Substitutions in a nanobody directed at a Suillus ricin B lectin domain

The surface that the nanobody covers is formed by several strands and the adjoining loops of a ricin B lectin domain-containing protein from Suillus. It combines hydrophobic side chains with a number of acidic ones. All structures and binding outcomes described here come from computational prediction, and none has been measured.

The target sequence, which may represent one domain of the protein, is: MSGFCGRVTNVKYYDVPLTVDDGGDEWTGIYRWDEPTQTHLMAVKNNAAADTYLAWDDDMMAGTSDREYWWNLFTTQGKMAFRVPNKPGSTEGFYTLHMEADLSIILKYQVGDPTDAQLWTVLDE

The starting nanobody (VHH) sequence is: QVQLQESGGGLVQAGGSLRLSCAVSGSFSSVVSMGWYRQAPGKQREFVASIISSGTINYRDSVKGRFTISRDNAKNTVYLQMNSLKPEDTAVYYCNARIRLSPGSLSLHRYWGQGTQVTVSS

Structure prediction before any mutation:
């Protein structure tokens, strides 16, 4: 897996790309392999809005941060899921970036492989 | 362009009940979370309860079992049923919402109501 640059869309709800009101819909994925934990990590930066990173807050809603947040990255067939482990080092379940039918974006607990509502693709540059 | 309107406050005797309401109106895509905070004179505003669009609910420990938050998504309205009220529940209660203005946006805009007074007499 490597980084990306482009618009990010949900596999299930693909008509509206991921955006921020003041920064638009272009993002850069910054990949990191974490050797000590053997973990694929990604930080997702908005290309236009200063210091704006894909993150979440304490009510399990997707949001932004002014600092990098390193997601546990899952990939399948060119698609990505952005996950937070349930416990440090856990492989059983993850709070996963999920788009609802009303196009809101939350963290949803998932055991097993991400669903289509939890998978994201890059619409290329 | 977004407005929060609270109602349902008042004076009640200890052990009584009140039901607070807060409706969100204006121009927006979705109401992501709604909740209640309260502020007593001379104290900092404190979290009371919240509910997100997926249904997840959180309470301050001191109100668990006495207060129930609920949400009518069709009306974009949140309710706080307050039972077994105590004098220490006396405060101005503020509705809060986190709102997405555009579809697919991660930007959450935080809005506050004007507050409604709850007074619990012994």
């Amino acid at each position: 897996m490597s980084g990306f640059c482009g618009r990010v869309t949900n596999v299930k709800y693909y008509d509206v790309p991921l955006t921020v009101d003041d920064g638009g819909d272009e993002w850069t994925g910054i990949y990191r392999w974490d050797e000590p934990t053997q973990t694929h990590l990604m930080a997702v930066k908005n290309n236009a809005a200063a210091d704006t990173y894909l993150a979440w807050d304490d009510d399990m809603m997707a949001g932004t941060s002014d600092r990098e947040y390193w997601w546990n990255l899952f990939t399948t067939q060119g698609k990505m899921a952005f996950r937070v482990p349930n416990k440090p080092g856990s492989t059983e379940g993850f709070y996963t970036l999920h788009m609802e039918a009303d196009l809101s974006i939350i963290l949803k607990y998932q055991v097993g492989d991400p669903t289509d509502a939890q998978l994201w693709t890059v619409l290329d540059e | 362009q977004v407005q929060l309107q609270e109602s349902g406050g008042g004076l009640v005797q200890a052990g009584g009940s009140l039901r607070l309401s807060c409706a969100v109106s204006g121009s927006f895509s979705s109401v992501v979370s709604m909740g209640w905070y309260r502020q007593a004179p001379g104290k900092q505003r404190e979290f009371v309860a919240s509910i997100i669009s997926s249904g997840t609910i959180n309470y301050r420990d001191s109100v668990k079992g006495r207060f129930t938050i609920s949400r009518d998504n069709a009306k974009n309205t949140v309710y706080l049923q307050m039972n077994s009220l105590k004098p220490e529940d006396t405060a101005v209660y503020y509705c809060n919402a986190r709102i997405r203005l555009s579809p697919g946006s991660l930007s959450l805009h935080r809005y506050w109501g004007q507050g409604t007074q709850v007074t619990v007499s012994s």

Residues are numbered sequentially along each chain, without an antibody numbering scheme. In the starting model, the binder's CDR3 lays Leu106 against target Leu18, Trp27, Leu54, Ala62, Gly63, Thr64 and Ile105. Binder Gly104 and Leu106 form backbone hydrogen bonds with target Thr19, while Ser105, Ser107 and His109 hydrogen-bond to target Asp21. Elsewhere, binder Val32 and Ile52 rest on target Met61, and binder Arg98 pairs with target Asp57. Each round is compared with the baseline, the best design up to that point, which is initially the starting sequence.

1. Under the Ser53Asp substitution in CDR2, interaction with the target is predicted to be essentially unaffected. The serine has no stable contact, and the aspartate brings a negative charge close to target Asp102, while binder Ser33 gains contact with target Met61. Any repulsion may be softened by solvent or offset by that packing. The baseline is unchanged.

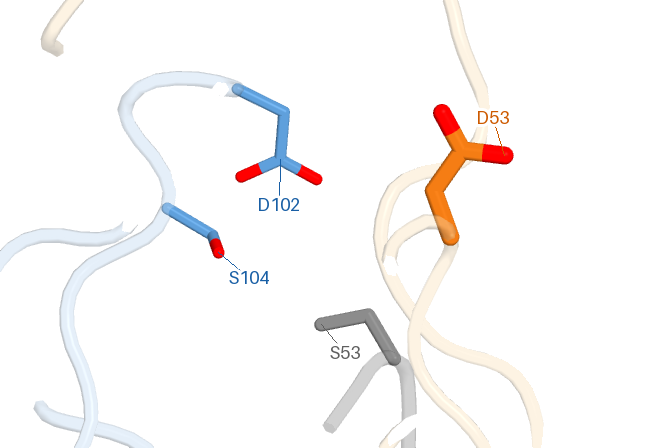
Ser53Asp beside target Asp102 and Ser104, with the old side chain in gray, the new one in orange and target residues in blue. These views use one predicted model apiece and draw its polar contacts as dashes; the text goes by what most predictions agree on, which may be fewer bonds.

2. His109Lys, in CDR3, seems to hurt predicted binding. The histidine hydrogen-bonds to target Asp21, whereas the lysine variant cannot be placed on the target with confidence. Although lysine complements the aspartate's charge, its long, flexible chain may reproduce the geometry of the ring's hydrogen bond poorly. His109 is kept.

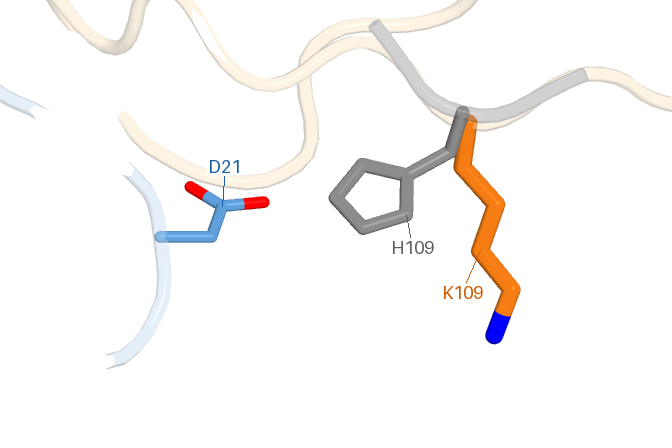
His109Lys shown with target Asp21.

3. With Arg100Glu in CDR3, the modelled complex seems more loosely bound. The arginine only grazes target Asp102, Ser104 and Ile105, yet the glutamate variant has no reliable docked position. A plausible inference is that reversing the charge turns attraction to an acidic surface into repulsion, which can act without close contact. Arg100 stays.

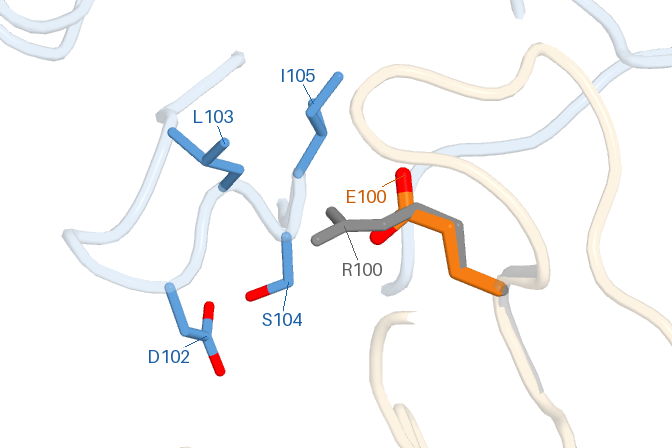
Arg100Glu with target Asp102, Leu103, Ser104 and Ile105, the variant being superimposed on the earlier design's pose.

4. The Ile52Leu variant, altered in CDR2, is expected to bind much as the baseline does. Leucine lies against target Met61 as isoleucine does, and binder Leu108 also comes to rest on that methionine. The site appears indifferent to the branching of these equally sized side chains, and the substitution is not adopted.

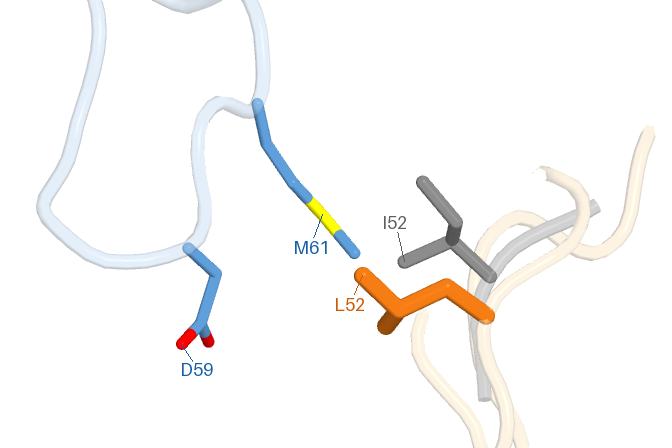
Ile52Leu shown with target Asp59 and Met61.

5. Under Ser105Asn in CDR3, the computed interaction is about the same. The serine hydrogen-bonds to target Asp21. Asparagine preserves that bond, adds one to the backbone of Asp21 and touches target Val20. Either small polar side chain seems able to serve the aspartate, and since the additional contacts bring no evident benefit, Ser105 remains.

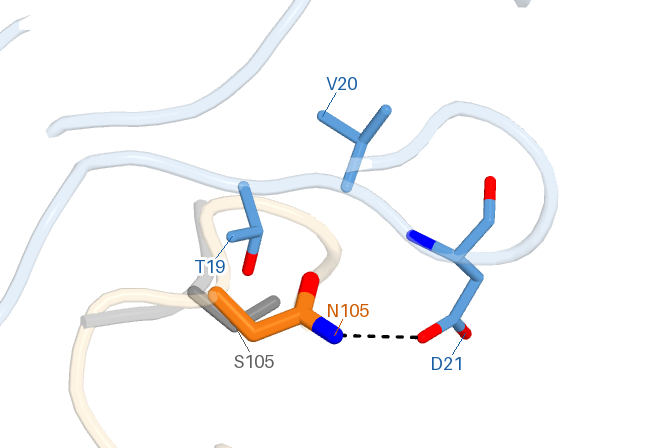
Ser105Asn shown with target Thr19, Val20 and Asp21.

6. Ser105Gly, at the same position, appears to impair binding in the prediction. The hydroxyl that bonds to target Asp21 is removed, and the model no longer settles on a dependable arrangement. Together with round 5, this suggests that a hydrogen-bonding side chain matters here, although glycine may also make the loop too mobile. The serine is retained.

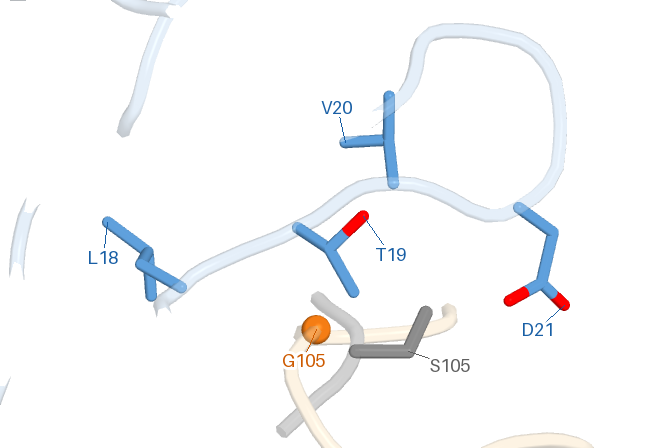
Ser105Gly with target Leu18, Thr19, Val20 and Asp21, the variant being overlaid on the earlier design's pose.

7. With Pro103Phe in CDR3, the complex is predicted to be more loosely bound. The proline sits against target Val16, while the placement of the phenylalanine variant is uncertain. Proline restricts the backbone and may shape the loop so that the adjacent Gly104 meets target Thr19. Phenylalanine gives up that restraint and may also be too bulky. The baseline stands.

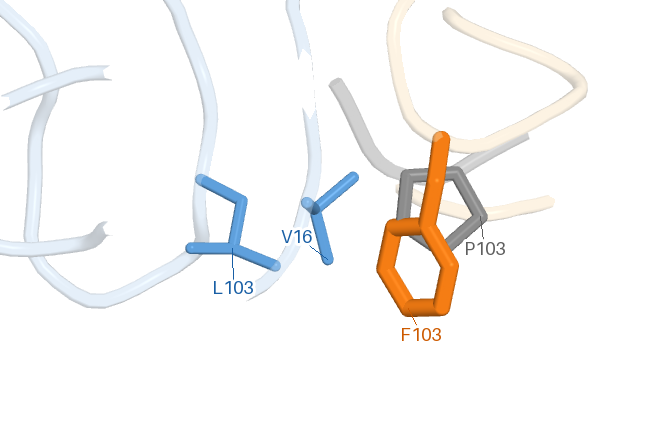
Pro103Phe with target Val16 and Leu103, the variant being superimposed on the earlier design's pose.

8. The variant combining Ser29Phe in CDR1 and Leu101Arg in CDR3 is comparable to the baseline in predicted binding. Ser29 has no persistent contact, and the phenylalanine merely brushes target Asp102 and Leu103. The arginine, like the leucine before it, only skims target Asp21 and forms no salt bridge. Binder Asn58 gains a hydrogen bond to target Asp59. Both substituted positions seem peripheral, though neither is tested alone, and neither change is carried forward.

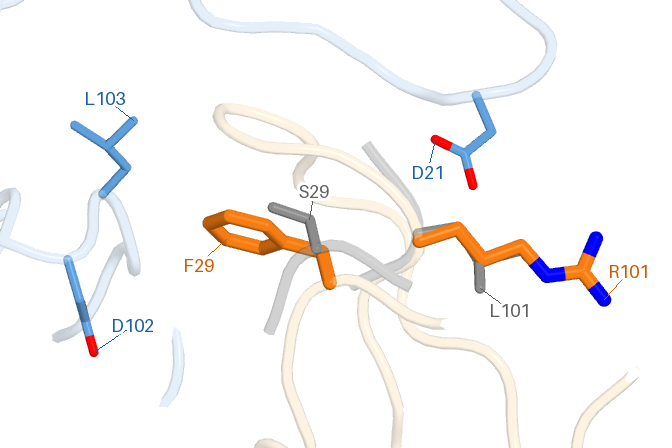
Ser29Phe and Leu101Arg shown with target Asp21, Asp102 and Leu103.

9. Under Ser54Met in CDR2, the modelled interaction is neither favoured nor disfavoured. The serine is in marginal contact with target Glu100, whereas methionine extends across both Glu100 and Asp102. A nonpolar chain offers little to carboxylates, which may explain why the larger contact yields no gain. Ser54 is kept.

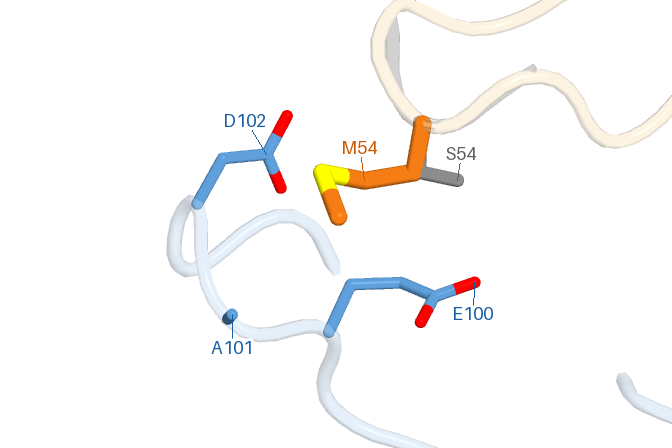
Ser54Met with target Glu100, Ala101 and Asp102, the old binder being overlaid on the new pose.

10. Ser30Gly, in CDR1, seems to help predicted binding greatly. The serine touches target Ser104 only lightly, and the glycine has no lasting contact. The gains lie elsewhere: binder Val32 packs against target Ser104, binder Ser54 against target Glu100, and binder Leu108 against target Met61. Local contacts do not explain so large an effect, but glycine may allow a CDR1 conformation that seats the neighbouring loops more closely. This variant becomes the baseline.

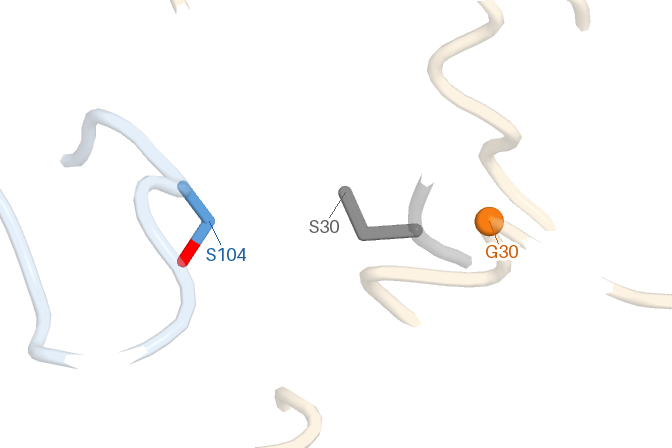
Ser30Gly shown with target Ser104.

11. With Ser54Tyr, the computed complex seems more loosely bound. In the new baseline, the serine lies against target Glu100 and hydrogen-bonds to it. Tyrosine contacts target Glu100, Asp102 and Ile106, and bonds to Asp102 instead. Binder Ile52 gains contact with target Asp59 and binder His109 bonds to target Asp21, but binder Val32 leaves target Ser104 and framework Phe47 leaves target Asp58 and Asp59. The rigid ring may displace the binder in a way that flexible methionine, tested on the earlier baseline, need not. Ser54 stays.

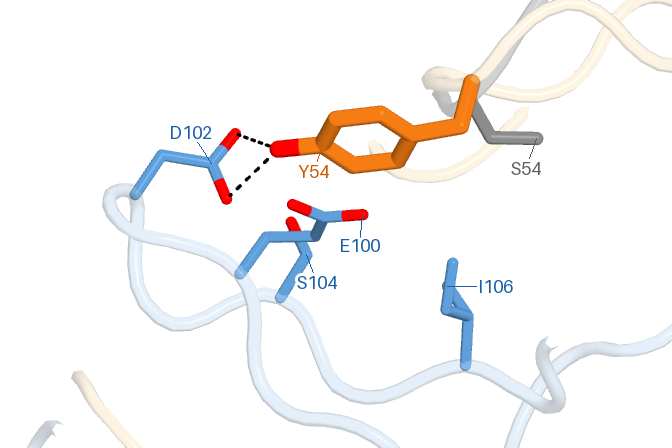
Ser54Tyr with target Glu100, Asp102, Ser104 and Ile106, the old binder being overlaid on the new pose.

12. The Asn58Tyr variant, altered in CDR2, is predicted to be a stronger binder than the baseline. The asparagine rests on target Met60. Tyrosine maintains that contact and also hydrogen-bonds to the backbone of target Leu107. Its ring probably suits the methionine while holding the hydroxyl far enough out to reach the strand. Tyr58 joins Gly30 in the baseline.

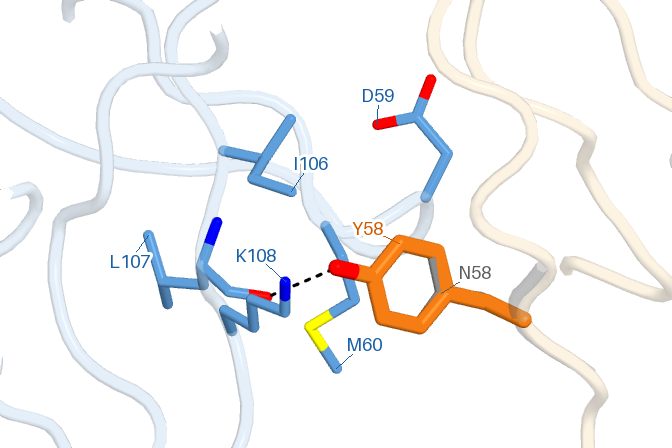
Asn58Tyr shown with target Asp59, Met60, Ile106, Leu107 and Lys108.

13. Under Ile52Lys, interaction with the target is expected to be largely unaffected. The isoleucine now contacts target Met61 and Ile106. Lysine covers both with its aliphatic stem and adds a salt bridge and a hydrogen bond to the side chain and backbone, respectively, of target Asp59. Binder Thr56 also meets target Ile106. The cost of stripping water from the charged group may cancel these gains, and the baseline is unchanged.

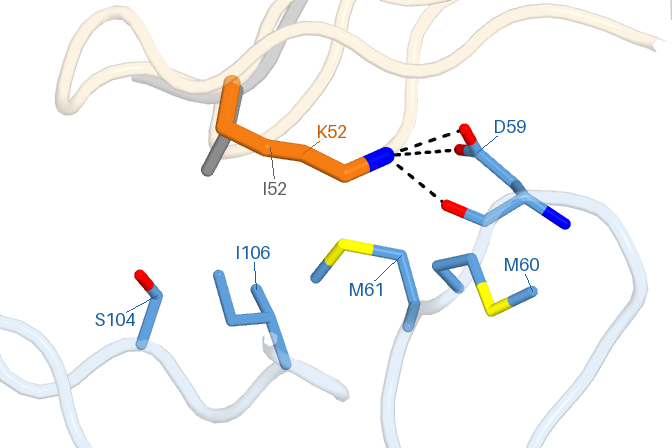
Ile52Lys shown with target Asp59, Met60, Met61, Ser104 and Ile106.

14. Ile52Lys together with Arg98Lys in CDR3 seems to help binding in the model. Lys52 repeats its contacts from round 13. Lys98 keeps the arginine's salt bridges to target Asp57 and Asp59 and also packs against Asp59. Binder Ser33 bonds to target Asp59, Thr56 meets target Ile106 and His109 bonds to target Asp21, while binder Arg110 loses its salt bridge to target Asp58. Because Lys52 alone is neutral, the gain appears to require Lys98, perhaps because its smaller charged group fits better around Asp59. Whether Arg98Lys would suffice alone is untested. Both substitutions enter the baseline.

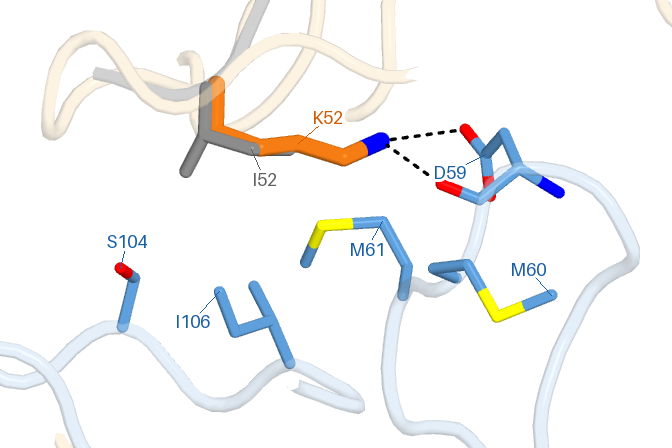
Ile52Lys shown with target Asp59, Met60, Met61, Ser104 and Ile106.

15. With Tyr58Leu and Ser105His, the predicted complex seems far more loosely bound. Leucine touches target Asp59 and Met60 but lacks the tyrosine's contact with target Ile106 and its bond to the target's Leu107 backbone. Histidine gives up the serine's bond to target Asp21 and only brushes target Thr19 and Ile105. Binder Ser50 gains a bond to target Asp59, but binder Ser33, Thr56 and Lys98 lose contacts with target Met61, Ile106 and Asp57, respectively. Each substitution removes a hydrogen bond that earlier rounds suggest is useful, so the loss cannot be assigned to either. Neither is adopted.

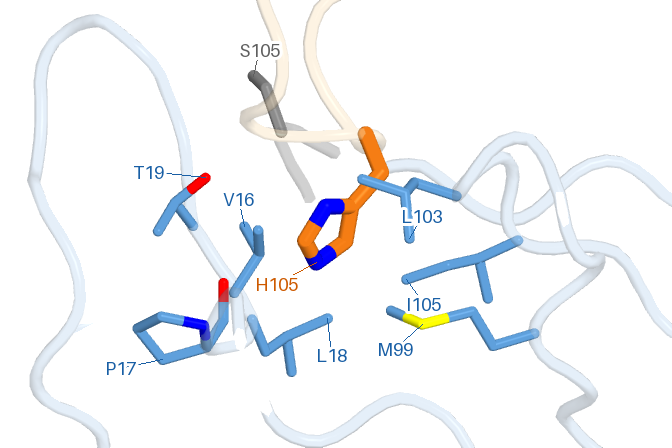
Ser105His shown with target Val16, Pro17, Leu18, Thr19, Met99, Leu103 and Ile105.

The best design overall is that of round 14, carrying Ser30Gly, Ile52Lys, Asn58Tyr and Arg98Lys. Its interface is modelled with confidence, and its predicted binding is far better than that of the starting nanobody.

The final sequence is: QVQLQESGGGLVQAGGSLRLSCAVSGSFSGVVSMGWYRQAPGKQREFVASIKSSGTIYYRDSVKGRFTISRDNAKNTVYLQMNSLKPEDTAVYYCNAKIRLSPGSLSLHRYWGQGTQVTVSS

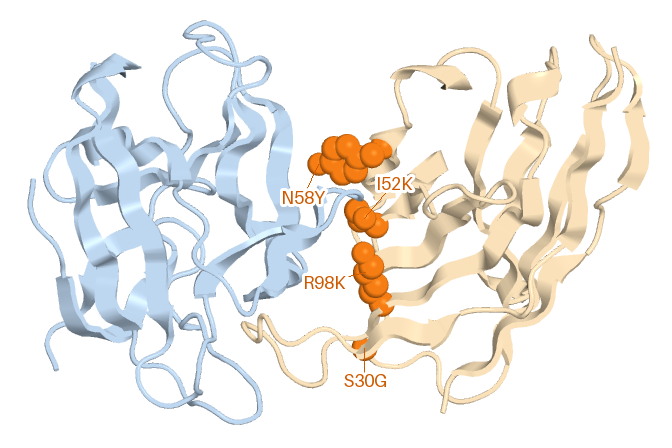
The whole final complex, with the target in pale blue, the binder in pale orange and the side chains that differ from the start as orange spheres.

The predictions favour a binder that preserves its CDR3 anchor. Leu106, never varied here, occupies the hydrophobic site around target Leu18 and Trp27, beside the backbone pairing with target Thr19. Proline is preferred at binder position 103, and target Asp21 is best served by a small hydrogen-bonding side chain at 105 and histidine at 109. The acidic stretch from target Asp57 to Asp59 favours the lysines at binder positions 52 and 98 in combination, while target Met60 and the Leu107 backbone suit tyrosine at 58. Glycine at binder position 30 gives the largest predicted gain, apparently indirectly, and serine suffices at 54, facing target Glu100. The models argue against glutamate at binder position 100, bulky aromatic residues at 54 or 103, glycine at 105 and lysine at 109, and they show that added contacts alone need not improve predicted binding.